Substitutions in an antibody Fv against a Paenibacillus transposase family protein

The target is a transposase family protein from Paenibacillus, possibly one domain of it.

Target sequence: MFAVNFNEGQLEQLLHIPEPWYIDQVSFNLELNQLDVYVKFRKRALFTCSDCGATHQPVKDIVDRDRTWRHLNFFEYPCYIHAELPRTDCGSCNRMMRVNVPWALDKPKHY

Starting antibody Fv, heavy chain then light chain, each numbered sequentially as shown: VH: EVQLQQSGAELVKPGASVKLSCTASGFTIIQYAIHWVKQRPEQGLEWIGRILPVLGITKYDPKFQGKATITADTSSNSAYLQLSSLTSEDTAVYYCSRSDLRGTLEYWGQGTLVTVSA VL: DIQMTQSPSSLSASLGGKVTITCKASQDIYDKLAWYQHKPGKGPRLLIHYATTLQPGIPSRFSGSGSGRDYSFSISNLEPEDIATYYCLQYAEDYTFGGGTKLEIK

This is the structural model for those sequences.
Amino acid sequence: MFAVNFNEGQLEQLLHIPEPWYIDQVSFNLELNQLDVYVKFRKRALFTCSDCGATHQPVKDIVDRDRTWRHLNFFEYPCYIHAELPRTDCGSCNRMMRVNVPWALDKPKHY
Amino acid sequence: EVQLQQSGAELVKPGASVKLSCTASGFTIIQYAIHWVKQRPEQGLEWIGRILPVLGITKYDPKFQGKATITADTSSNSAYLQLSSLTSEDTAVYYCSRSDLRGTLEYWGQGTLVTVSA
Amino acid sequence: DIQMTQSPSSLSASLGGKVTITCKASQDIYDKLAWYQHKPGKGPRLLIHYATTLQPGIPSRFSGSGSGRDYSFSISNLEPEDIATYYCLQYAEDYTFGGGTKLEIK
């Protein structure tokens, strides 16, 4: 346990996890000495199509059940964000596209 | 072996408070979320809320806001459920559970019966 | 919030038979559905997660299916040990249990 208490919204702001994403679980991995943050998207979440840029597109399905991104350290510990990555069914371009995530400026990496 | 050992049955009066405990063995609670679930007699299961002990973060079902307070103590590897302003509707078996990293409630305690009686 | 409607509330079936229980969600839950067996005096036992995936050690006569909002759970070759109450749980956003199904074996 860290010496600092957070509410969920404070941690989401600190880690740059905006709506429609939210933190579901935070785990300290004792073997790897790292913080693992598991995020989910809210019911009726709307995303921007990653191909054409149309906003407010609904989720069609989940295509990657376990995607991981390296985030900035949390205190002295490596921090990783984990999510199930959805696709939108874009009404504008008629493509099904994986969403971009706000906590990563680059594509997710799986080392 | 992963186990969640819950405290013993409670008989309490209306208006009082009670604090139930859930002690983990086989893992340390900072690794997972700890949940509490209510089962009223002859009724189904209701999720109360959970704590993320690593950071002390809690979340509650709106029905239990103001009724339930979930805490954790990493030094004793334990989580707690406090129920306030008890009424007969709080008579139930209360379970603690550990979710896995996918979010399913995988391991469960044996349950604690709370009986609220005048 | 997400509501789960489980049917039927009770079942009676013969040894060696098959039963099917359904759960319907109020919205898409993207296969984030678990099935539990609950016997008196014990905590619930996780049988299936992610709608169709059996937990280690669970016999293959238990199965789950469905997608979107509509999910089913079946037990084939019923054994006396299967007398229990069964629940679905959605874990897409927070946690919602179905109302439960009491199974009796004649």
């Amino acid at each position: 346990m860290f010496a600092v208490n957070f509410n969920e919204g404070q941690l989401e702001q600190l880690l740059h996890i905006p709506e429609p994403w939210y933190i579901d679980q935070v785990s300290f991995n004792l073997e790897l000495n790292q913080l693992d943050v598991y995020v989910k998207f809210r019911k009726r979440a709307l995303f921007t199509c990653s191909d054409c840029g149309a906003t407010h597109q609904p989720v069609k399905d989940i295509v990657d059940r376990d995607r991981t991104w390296r985030h900035l350290n949390f205190f002295e510990y490596p921090c990783y964000i984990h999510a199930e990555l959805p696709r939108t069914d874009c009404g504008s371009c008629n493509r099904m596209m994986r969403v971009n995530v706000p906590w990563a400026l680059d594509k997710p990496k799986h080392y | 072996e992963v186990q969640l050992q819950q405290s013993g049955a409670e008989l309490v009066k209306p208006g009082a408070s009670v604090k139930l405990s859930c002690t983990a063995s086989g893992f340390t609670i900072i690794q997972y979320a700890i949940h509490w679930v209510k089962q009223r007699p002859e009724q189904g299961l209701e999720w109360i809320g959970r704590i993320l002990p690593v950071l002390g973060i809690t979340k509650y079902d709106p029905k239990f806001q103001g009724k339930a307070t979930i805490t954790a103590d990493t030094s004793s590897n334990s989580a707690y459920l406090q129920l306030s302003s008890l009424t007969s509707e709080d008579t139930a078996v209360y379970y603690c559970s550990r979710s896995d990293l996918r979010g399913t409630l995988e391991y469960w305690g044996q349950g604690t019966l709370v009986t609220v009686s005048a | 919030d997400i509501q789960m409607t489980q049917s039927p509330s009770s079942l009676s079936a013969s040894l060696g038979g098959k039963v099917t229980i359904t759960c319907k969600a109020s919205q898409d839950i993207y296969d984030k559905l678990a099935w539990y067996q609950h016997k008196p005096g014990k905590g619930p036992r996780l049988l299936i997660h992610y709608a169709t995936t059996l937990q280690p050690g669970i016999p293959s006569r238990f199965s789950g299916s469905g997608s979107g909002r509509d999910y089913s759970f079946s037990i084939s070759n019923l054994e006396p040990e299967d007398i229990a109450t069964y629940y679905c749980l959605q874990y897409a956003e927070d946690y919602t249990f179905g109302g439960g199904t009491k199974l009796e074996i004649k």

Both the structures and the effects on binding reported here were computed, not measured in an experiment.

1. The first trial changed light-chain glutamine 27 to phenylalanine, in CDR-L1. Flag on this substitution: possible affinity gain. In the starting design, which served as the first reference, light-chain Gln27 packed against target Lys43. In the model, Phe27 kept that contact and also reached target Arg44. One inference is that the larger aromatic side chain covered more of this basic patch, though the change in contacts was small. The reference now carried light-chain Phe27.

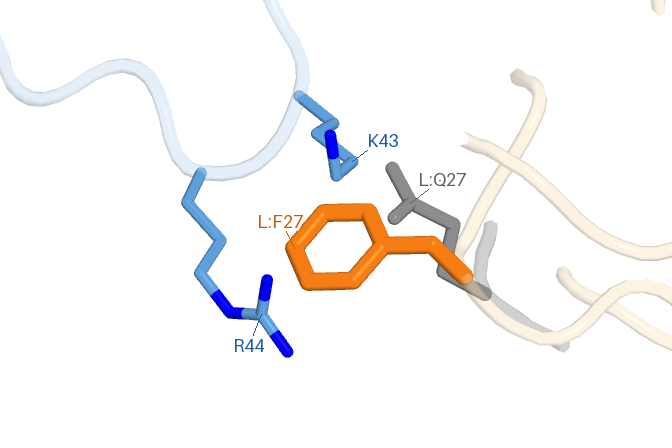
Light-chain glutamine 27 (gray) to phenylalanine (orange), with target Lys43 and Arg44 in blue. Throughout, dashed lines are the polar contacts of just the one model drawn; the text follows the consensus of the predictions, so the two can differ.

2. The second trial changed light-chain aspartate 94 to methionine, in CDR-L3. With methionine in place, binding to the target was predicted to be about the same as for the reference. Light-chain Asp94 had only a marginal contact with target Tyr22, and Met94 had no more. Some contacts shifted elsewhere: heavy-chain Lys59 formed a salt bridge with target Glu8, and heavy-chain Arg102 formed one with target Asp66. These brought no predicted gain, and the contacts do not show why. The reference stayed as it was.

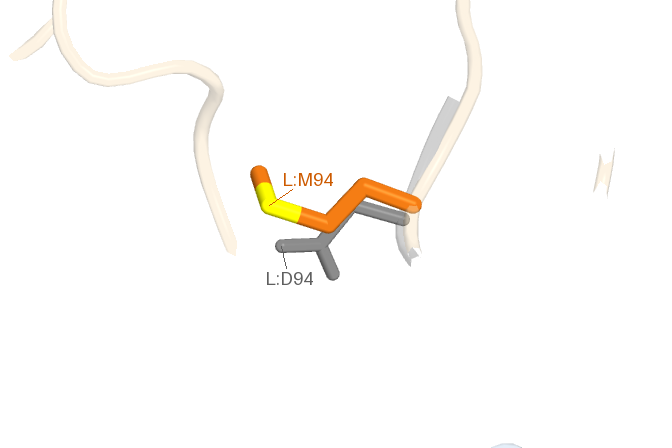
Light-chain aspartate 94 to methionine, with no target residue close enough to be drawn.

3. The third trial changed heavy-chain leucine 52 to isoleucine, in CDR-H2. It seems that this variant would bind the target about as strongly as the reference. Heavy-chain Leu52 packed on target Gln25 and Val26, and Ile52 did the same. The two side chains are similar in size and both are nonpolar, which probably explains the match. The reference was unchanged.

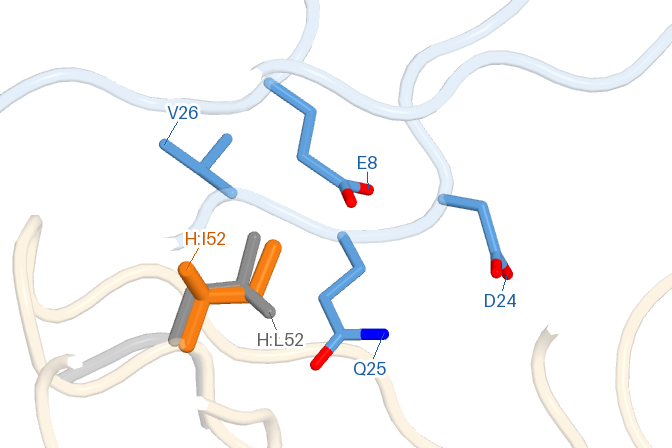
Heavy-chain leucine 52 to isoleucine, near target Glu8, Asp24, Gln25 and Val26.

4. The fourth trial made two substitutions together: heavy-chain leucine 101 to histidine, in CDR-H3, and light-chain lysine 32 to glutamate, in CDR-L1. When both were applied, contact with the target was predicted to strengthen. Heavy-chain Leu101 had packed on target Tyr38; His101 kept that packing and added a backbone hydrogen bond to target Gln25. Light-chain Lys32 had formed a salt bridge with target Glu84. Glu32 instead paired with target Lys40 and Arg65, at the price of sitting near the like charge of Glu84. An acidic side chain plausibly suits these two basic residues, but the trial cannot say which substitution mattered. Both were carried into the reference.

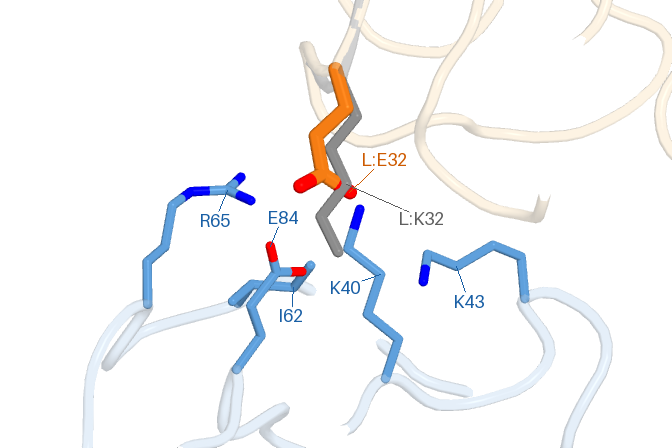
Light-chain lysine 32 to glutamate, with target Lys40, Lys43, Ile62, Arg65 and Glu84.

5. The fifth trial returned to heavy-chain position 52 in CDR-H2, changing leucine 52 to serine. Flag on this substitution: possible affinity gain. Leu52 had packed on target Gln25 and Val26. Ser52 kept packing only on Val26, but its side chain also hydrogen-bonded to that residue's backbone. Nearby, heavy-chain Arg50 gained a hydrogen bond to the backbone of target Ile23. A likely reason is that serine's hydroxyl can hydrogen-bond, which the side chains of leucine and isoleucine cannot. Heavy-chain Ser52 joined the reference.

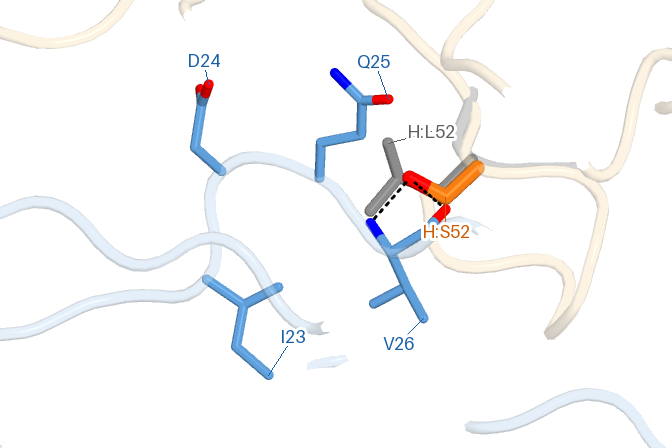
Heavy-chain leucine 52 to serine, with target Ile23, Asp24, Gln25 and Val26.

6. The sixth trial changed heavy-chain arginine 50 to tyrosine, in CDR-H2. With tyrosine in place, binding to the target was predicted to be far weaker than for the reference. Heavy-chain Arg50 formed a salt bridge with target Glu8 and hydrogen bonds to the backbone of target Ile23 and Asp24. The variant gave no reliable model of the complex, so its own contacts cannot be read. It can be inferred that tyrosine, having no positive charge, could not replace the salt bridge. Arginine stayed in the reference.

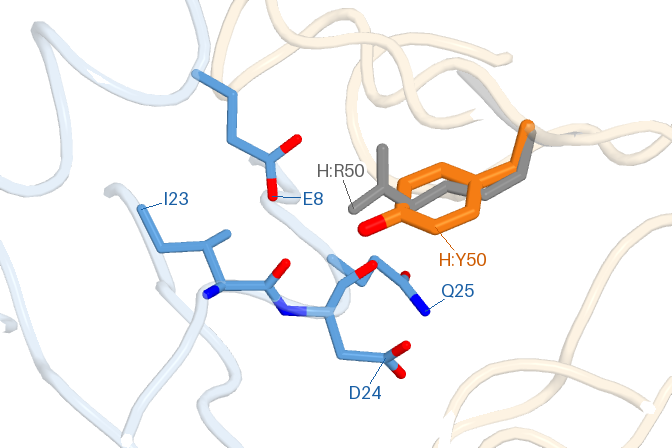
Heavy-chain arginine 50 to tyrosine, laid onto the earlier design's pose, with target Glu8, Ile23, Asp24 and Gln25.

7. The seventh trial changed light-chain phenylalanine 27 back to glutamine, in CDR-L1. It seems that this variant would bind the target about as strongly as the reference. Phe27 packed on target Lys43 and Arg44, while Gln27 made only slight contact with either. Light-chain Glu93 gained packing on target Tyr22, which may have compensated. The advantage predicted for phenylalanine in the first trial therefore appears to depend on the rest of the design. The reference kept Phe27.

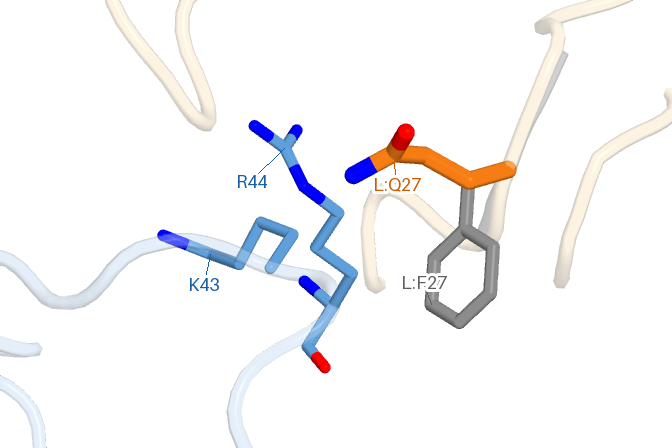
Light-chain phenylalanine 27 to glutamine, beside target Lys43 and Arg44.

8. The eighth trial changed light-chain tyrosine 30 to isoleucine, in CDR-L1. When it was applied, contact with the target was predicted to hold at about the same strength. Tyr30 packed on target Lys43, Val59, Asp61 and Ile62. Ile30 kept only Asp61 and Ile62, but gained a backbone hydrogen bond to target Arg65. That new bond may have offset the smaller packing surface. The reference kept tyrosine.

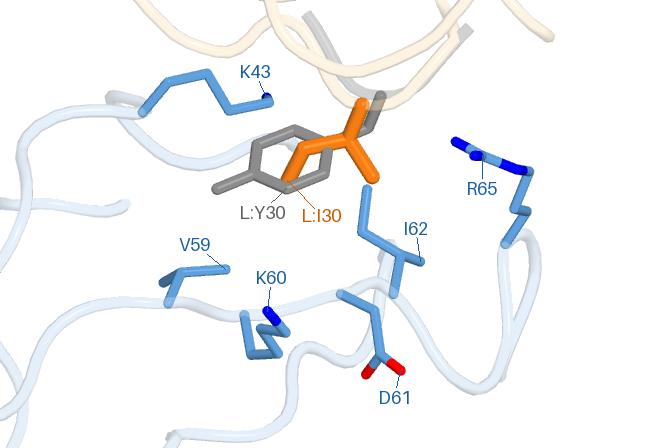
Light-chain tyrosine 30 to isoleucine, with target Lys43, Val59, Lys60, Asp61, Ile62 and Arg65.

9. The ninth trial changed light-chain aspartate 94 to serine, in CDR-L3. Flag on this substitution: possible no-op for affinity. In the current reference, Asp94 made a backbone hydrogen bond to target Tyr22. Ser94 lost it, but neighboring light-chain Ala92 formed one to the same target residue. That exchange may account for the level result, although heavy-chain His101 also lost hydrogen bonds to target Ser27 and Tyr38. As with methionine earlier, the side chain at this position seemed to matter little. The reference was unchanged.

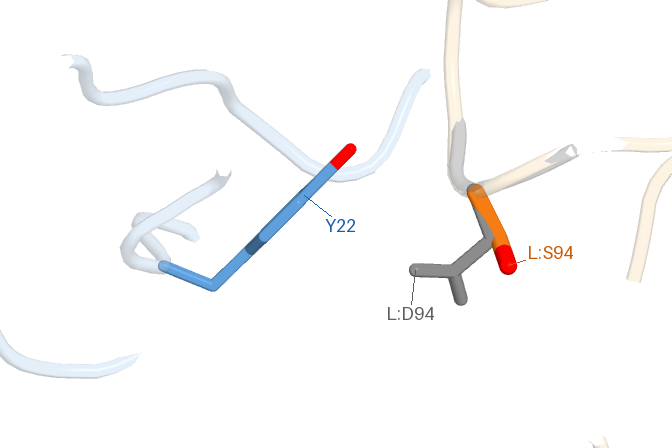
Light-chain aspartate 94 to serine, beside target Tyr22.

10. The tenth trial paired heavy-chain histidine 101 to methionine, in CDR-H3, with light-chain tyrosine 95 to lysine, in CDR-L3. With both in place, binding to the target was predicted to be about the same as for the reference. His101 hydrogen-bonded to target Ser27 and Tyr38 and packed on Tyr38; Met101 kept only the packing. Light-chain Tyr95 hydrogen-bonded to target Asp24, whereas Lys95 formed a salt bridge with it, as opposite charges allow. One change may have hidden the effect of the other, and the trial cannot separate them. Neither was adopted.

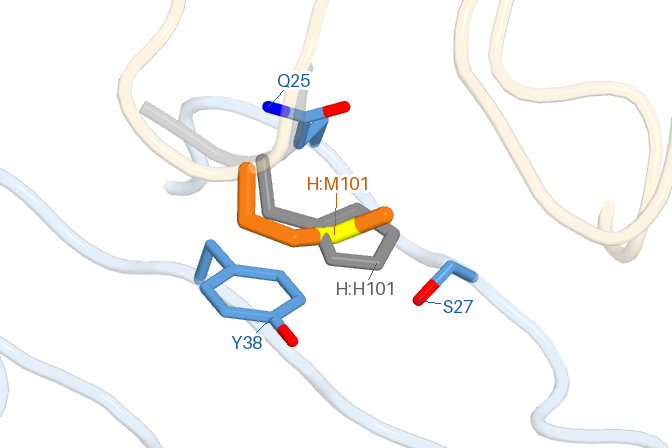
Heavy-chain histidine 101 to methionine, with target Gln25, Ser27 and Tyr38.

11. The eleventh trial changed light-chain alanine 92 to isoleucine, in CDR-L3. It seems that this variant would bind the target less strongly than the reference. Ala92 packed on target Lys43 and made a backbone hydrogen bond to it. Ile92 lost both, forming a backbone hydrogen bond to target Lys40 instead. Elsewhere, heavy-chain Ser99 lost its hydrogen bond to target Gln25. The inference is that isoleucine was too bulky for a place where alanine fitted closely. Alanine remained in the reference.

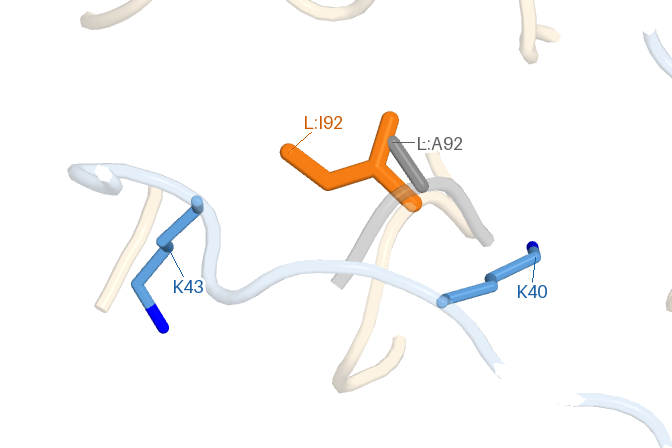
Light-chain alanine 92 to isoleucine, with target Lys40 and Lys43.

12. The twelfth trial changed light-chain tyrosine 50 to glutamine, in CDR-L2. When it was applied, contact with the target was predicted to persist essentially unchanged. Tyr50 packed on target Arg65, and so did Gln50. The aromatic ring therefore seemed unnecessary for this contact. The reference kept tyrosine.

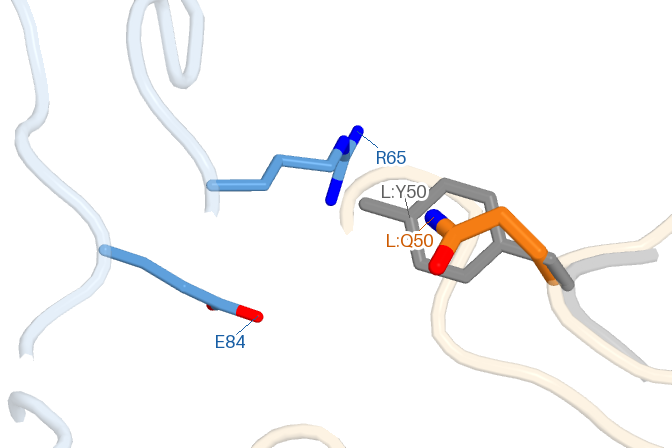
Light-chain tyrosine 50 to glutamine, with target Arg65 and Glu84.

13. The thirteenth trial changed heavy-chain leucine 55 to threonine, in CDR-H2. Flag on this substitution: possible affinity loss, and a large one. Leu55 packed on target Phe2, Phe6, Leu11, Val26 and Phe74, and shared a backbone-to-backbone hydrogen bond with Phe6. Thr55 kept that bond but packed only on Val26. The probable reason is that threonine, smaller and more polar, could not fill this greasy pocket. Leucine stayed in the reference.

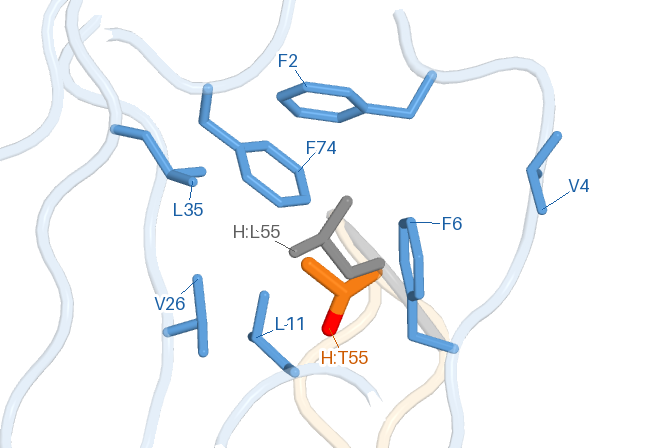
Heavy-chain leucine 55 to threonine, with target Phe2, Val4, Phe6, Leu11, Val26, Leu35 and Phe74.

14. The fourteenth trial changed light-chain aspartate 31 to glutamine, in CDR-L1. With glutamine in place, binding to the target was predicted to be about the same as for the reference. Both Asp31 and Gln31 made only fringe contact with target Arg65. Removing the negative charge probably cost little because aspartate had formed no salt bridge there. The reference did not change.

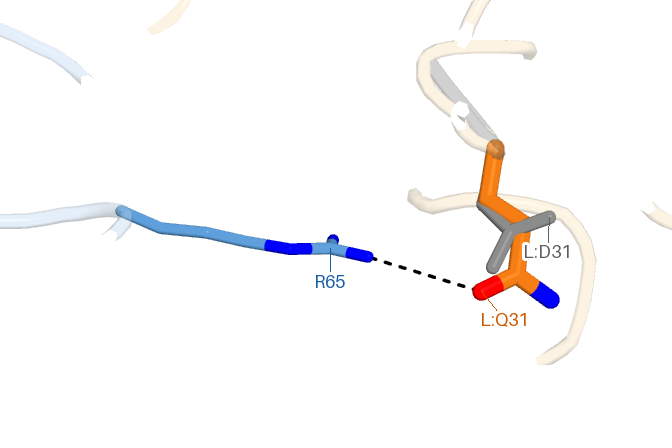
Light-chain aspartate 31 to glutamine, near target Arg65.

15. The fifteenth trial changed heavy-chain arginine 102 to histidine, in CDR-H3. It seems that this variant would bind the target about as strongly as the reference. Arg102 formed a salt bridge with target Asp66, packed on it, and hydrogen-bonded to the backbone of Arg65; its own backbone bonded to target Lys40. His102 kept the Lys40 bond and the packing on Asp66, but lost the rest. The contacts do not clearly explain why that loss carried no predicted penalty. The reference kept arginine.

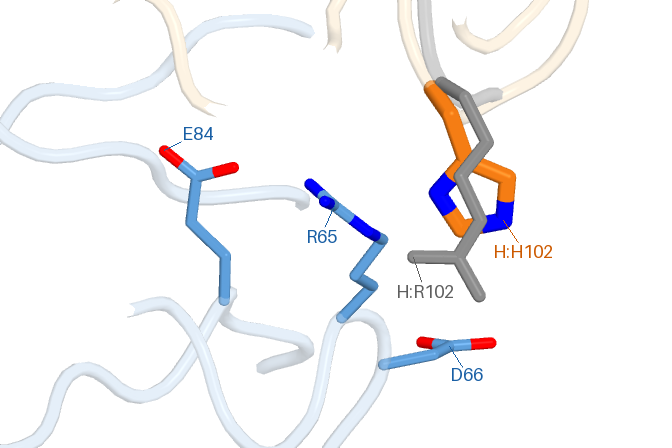
Heavy-chain arginine 102 to histidine, with target Arg65, Asp66 and Glu84.

The best design overall was the one reached in the fifth trial, with heavy-chain Ser52 and His101 and light-chain Phe27 and Glu32. It was predicted to bind far more strongly than the starting design.

Final antibody Fv, heavy chain then light chain: VH: EVQLQQSGAELVKPGASVKLSCTASGFTIIQYAIHWVKQRPEQGLEWIGRISPVLGITKYDPKFQGKATITADTSSNSAYLQLSSLTSEDTAVYYCSRSDHRGTLEYWGQGTLVTVSA VL: DIQMTQSPSSLSASLGGKVTITCKASFDIYDELAWYQHKPGKGPRLLIHYATTLQPGIPSRFSGSGSGRDYSFSISNLEPEDIATYYCLQYAEDYTFGGGTKLEIK

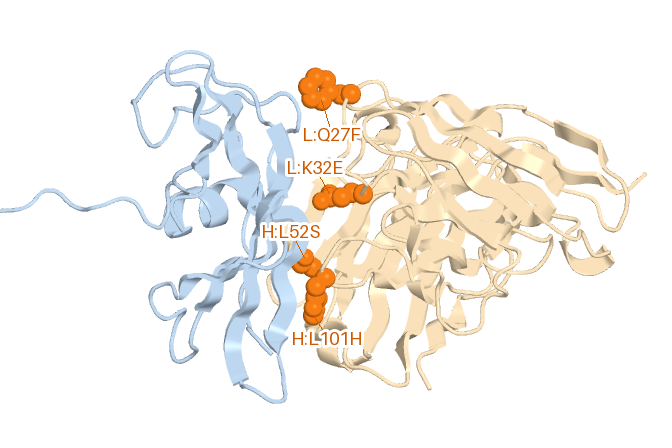
The whole final complex, with the target in pale blue, the antibody in pale orange, and the side chains that differ from the start as orange spheres.

Taken together, the predictions favor a binder that anchors itself to this target through CDR-H2. Heavy-chain position 55 needs a sizable nonpolar side chain such as leucine, to fill the pocket lined by target Phe2, Phe6, Leu11, Val26 and Phe74; a small polar one should be avoided. Position 50 favors arginine, which can pair with target Glu8, and tyrosine was a poor substitute. Position 52 favors a small side chain that can hydrogen-bond to the backbone of Val26, with serine preferred over leucine and, less directly, over isoleucine.

On the light chain, position 92 favors a small residue such as alanine beside target Lys43, and bulk there is best avoided. Phenylalanine at position 27 helped at first, but glutamine later did as well, so its value is uncertain. Histidine at heavy-chain 101 and glutamate at light-chain 32 improved the prediction only as a pair, and their separate contributions remain unknown. The substitutions tried at light-chain positions 30, 31, 50 and 94, and at heavy-chain 102, changed little, which suggests that these places can tolerate variation.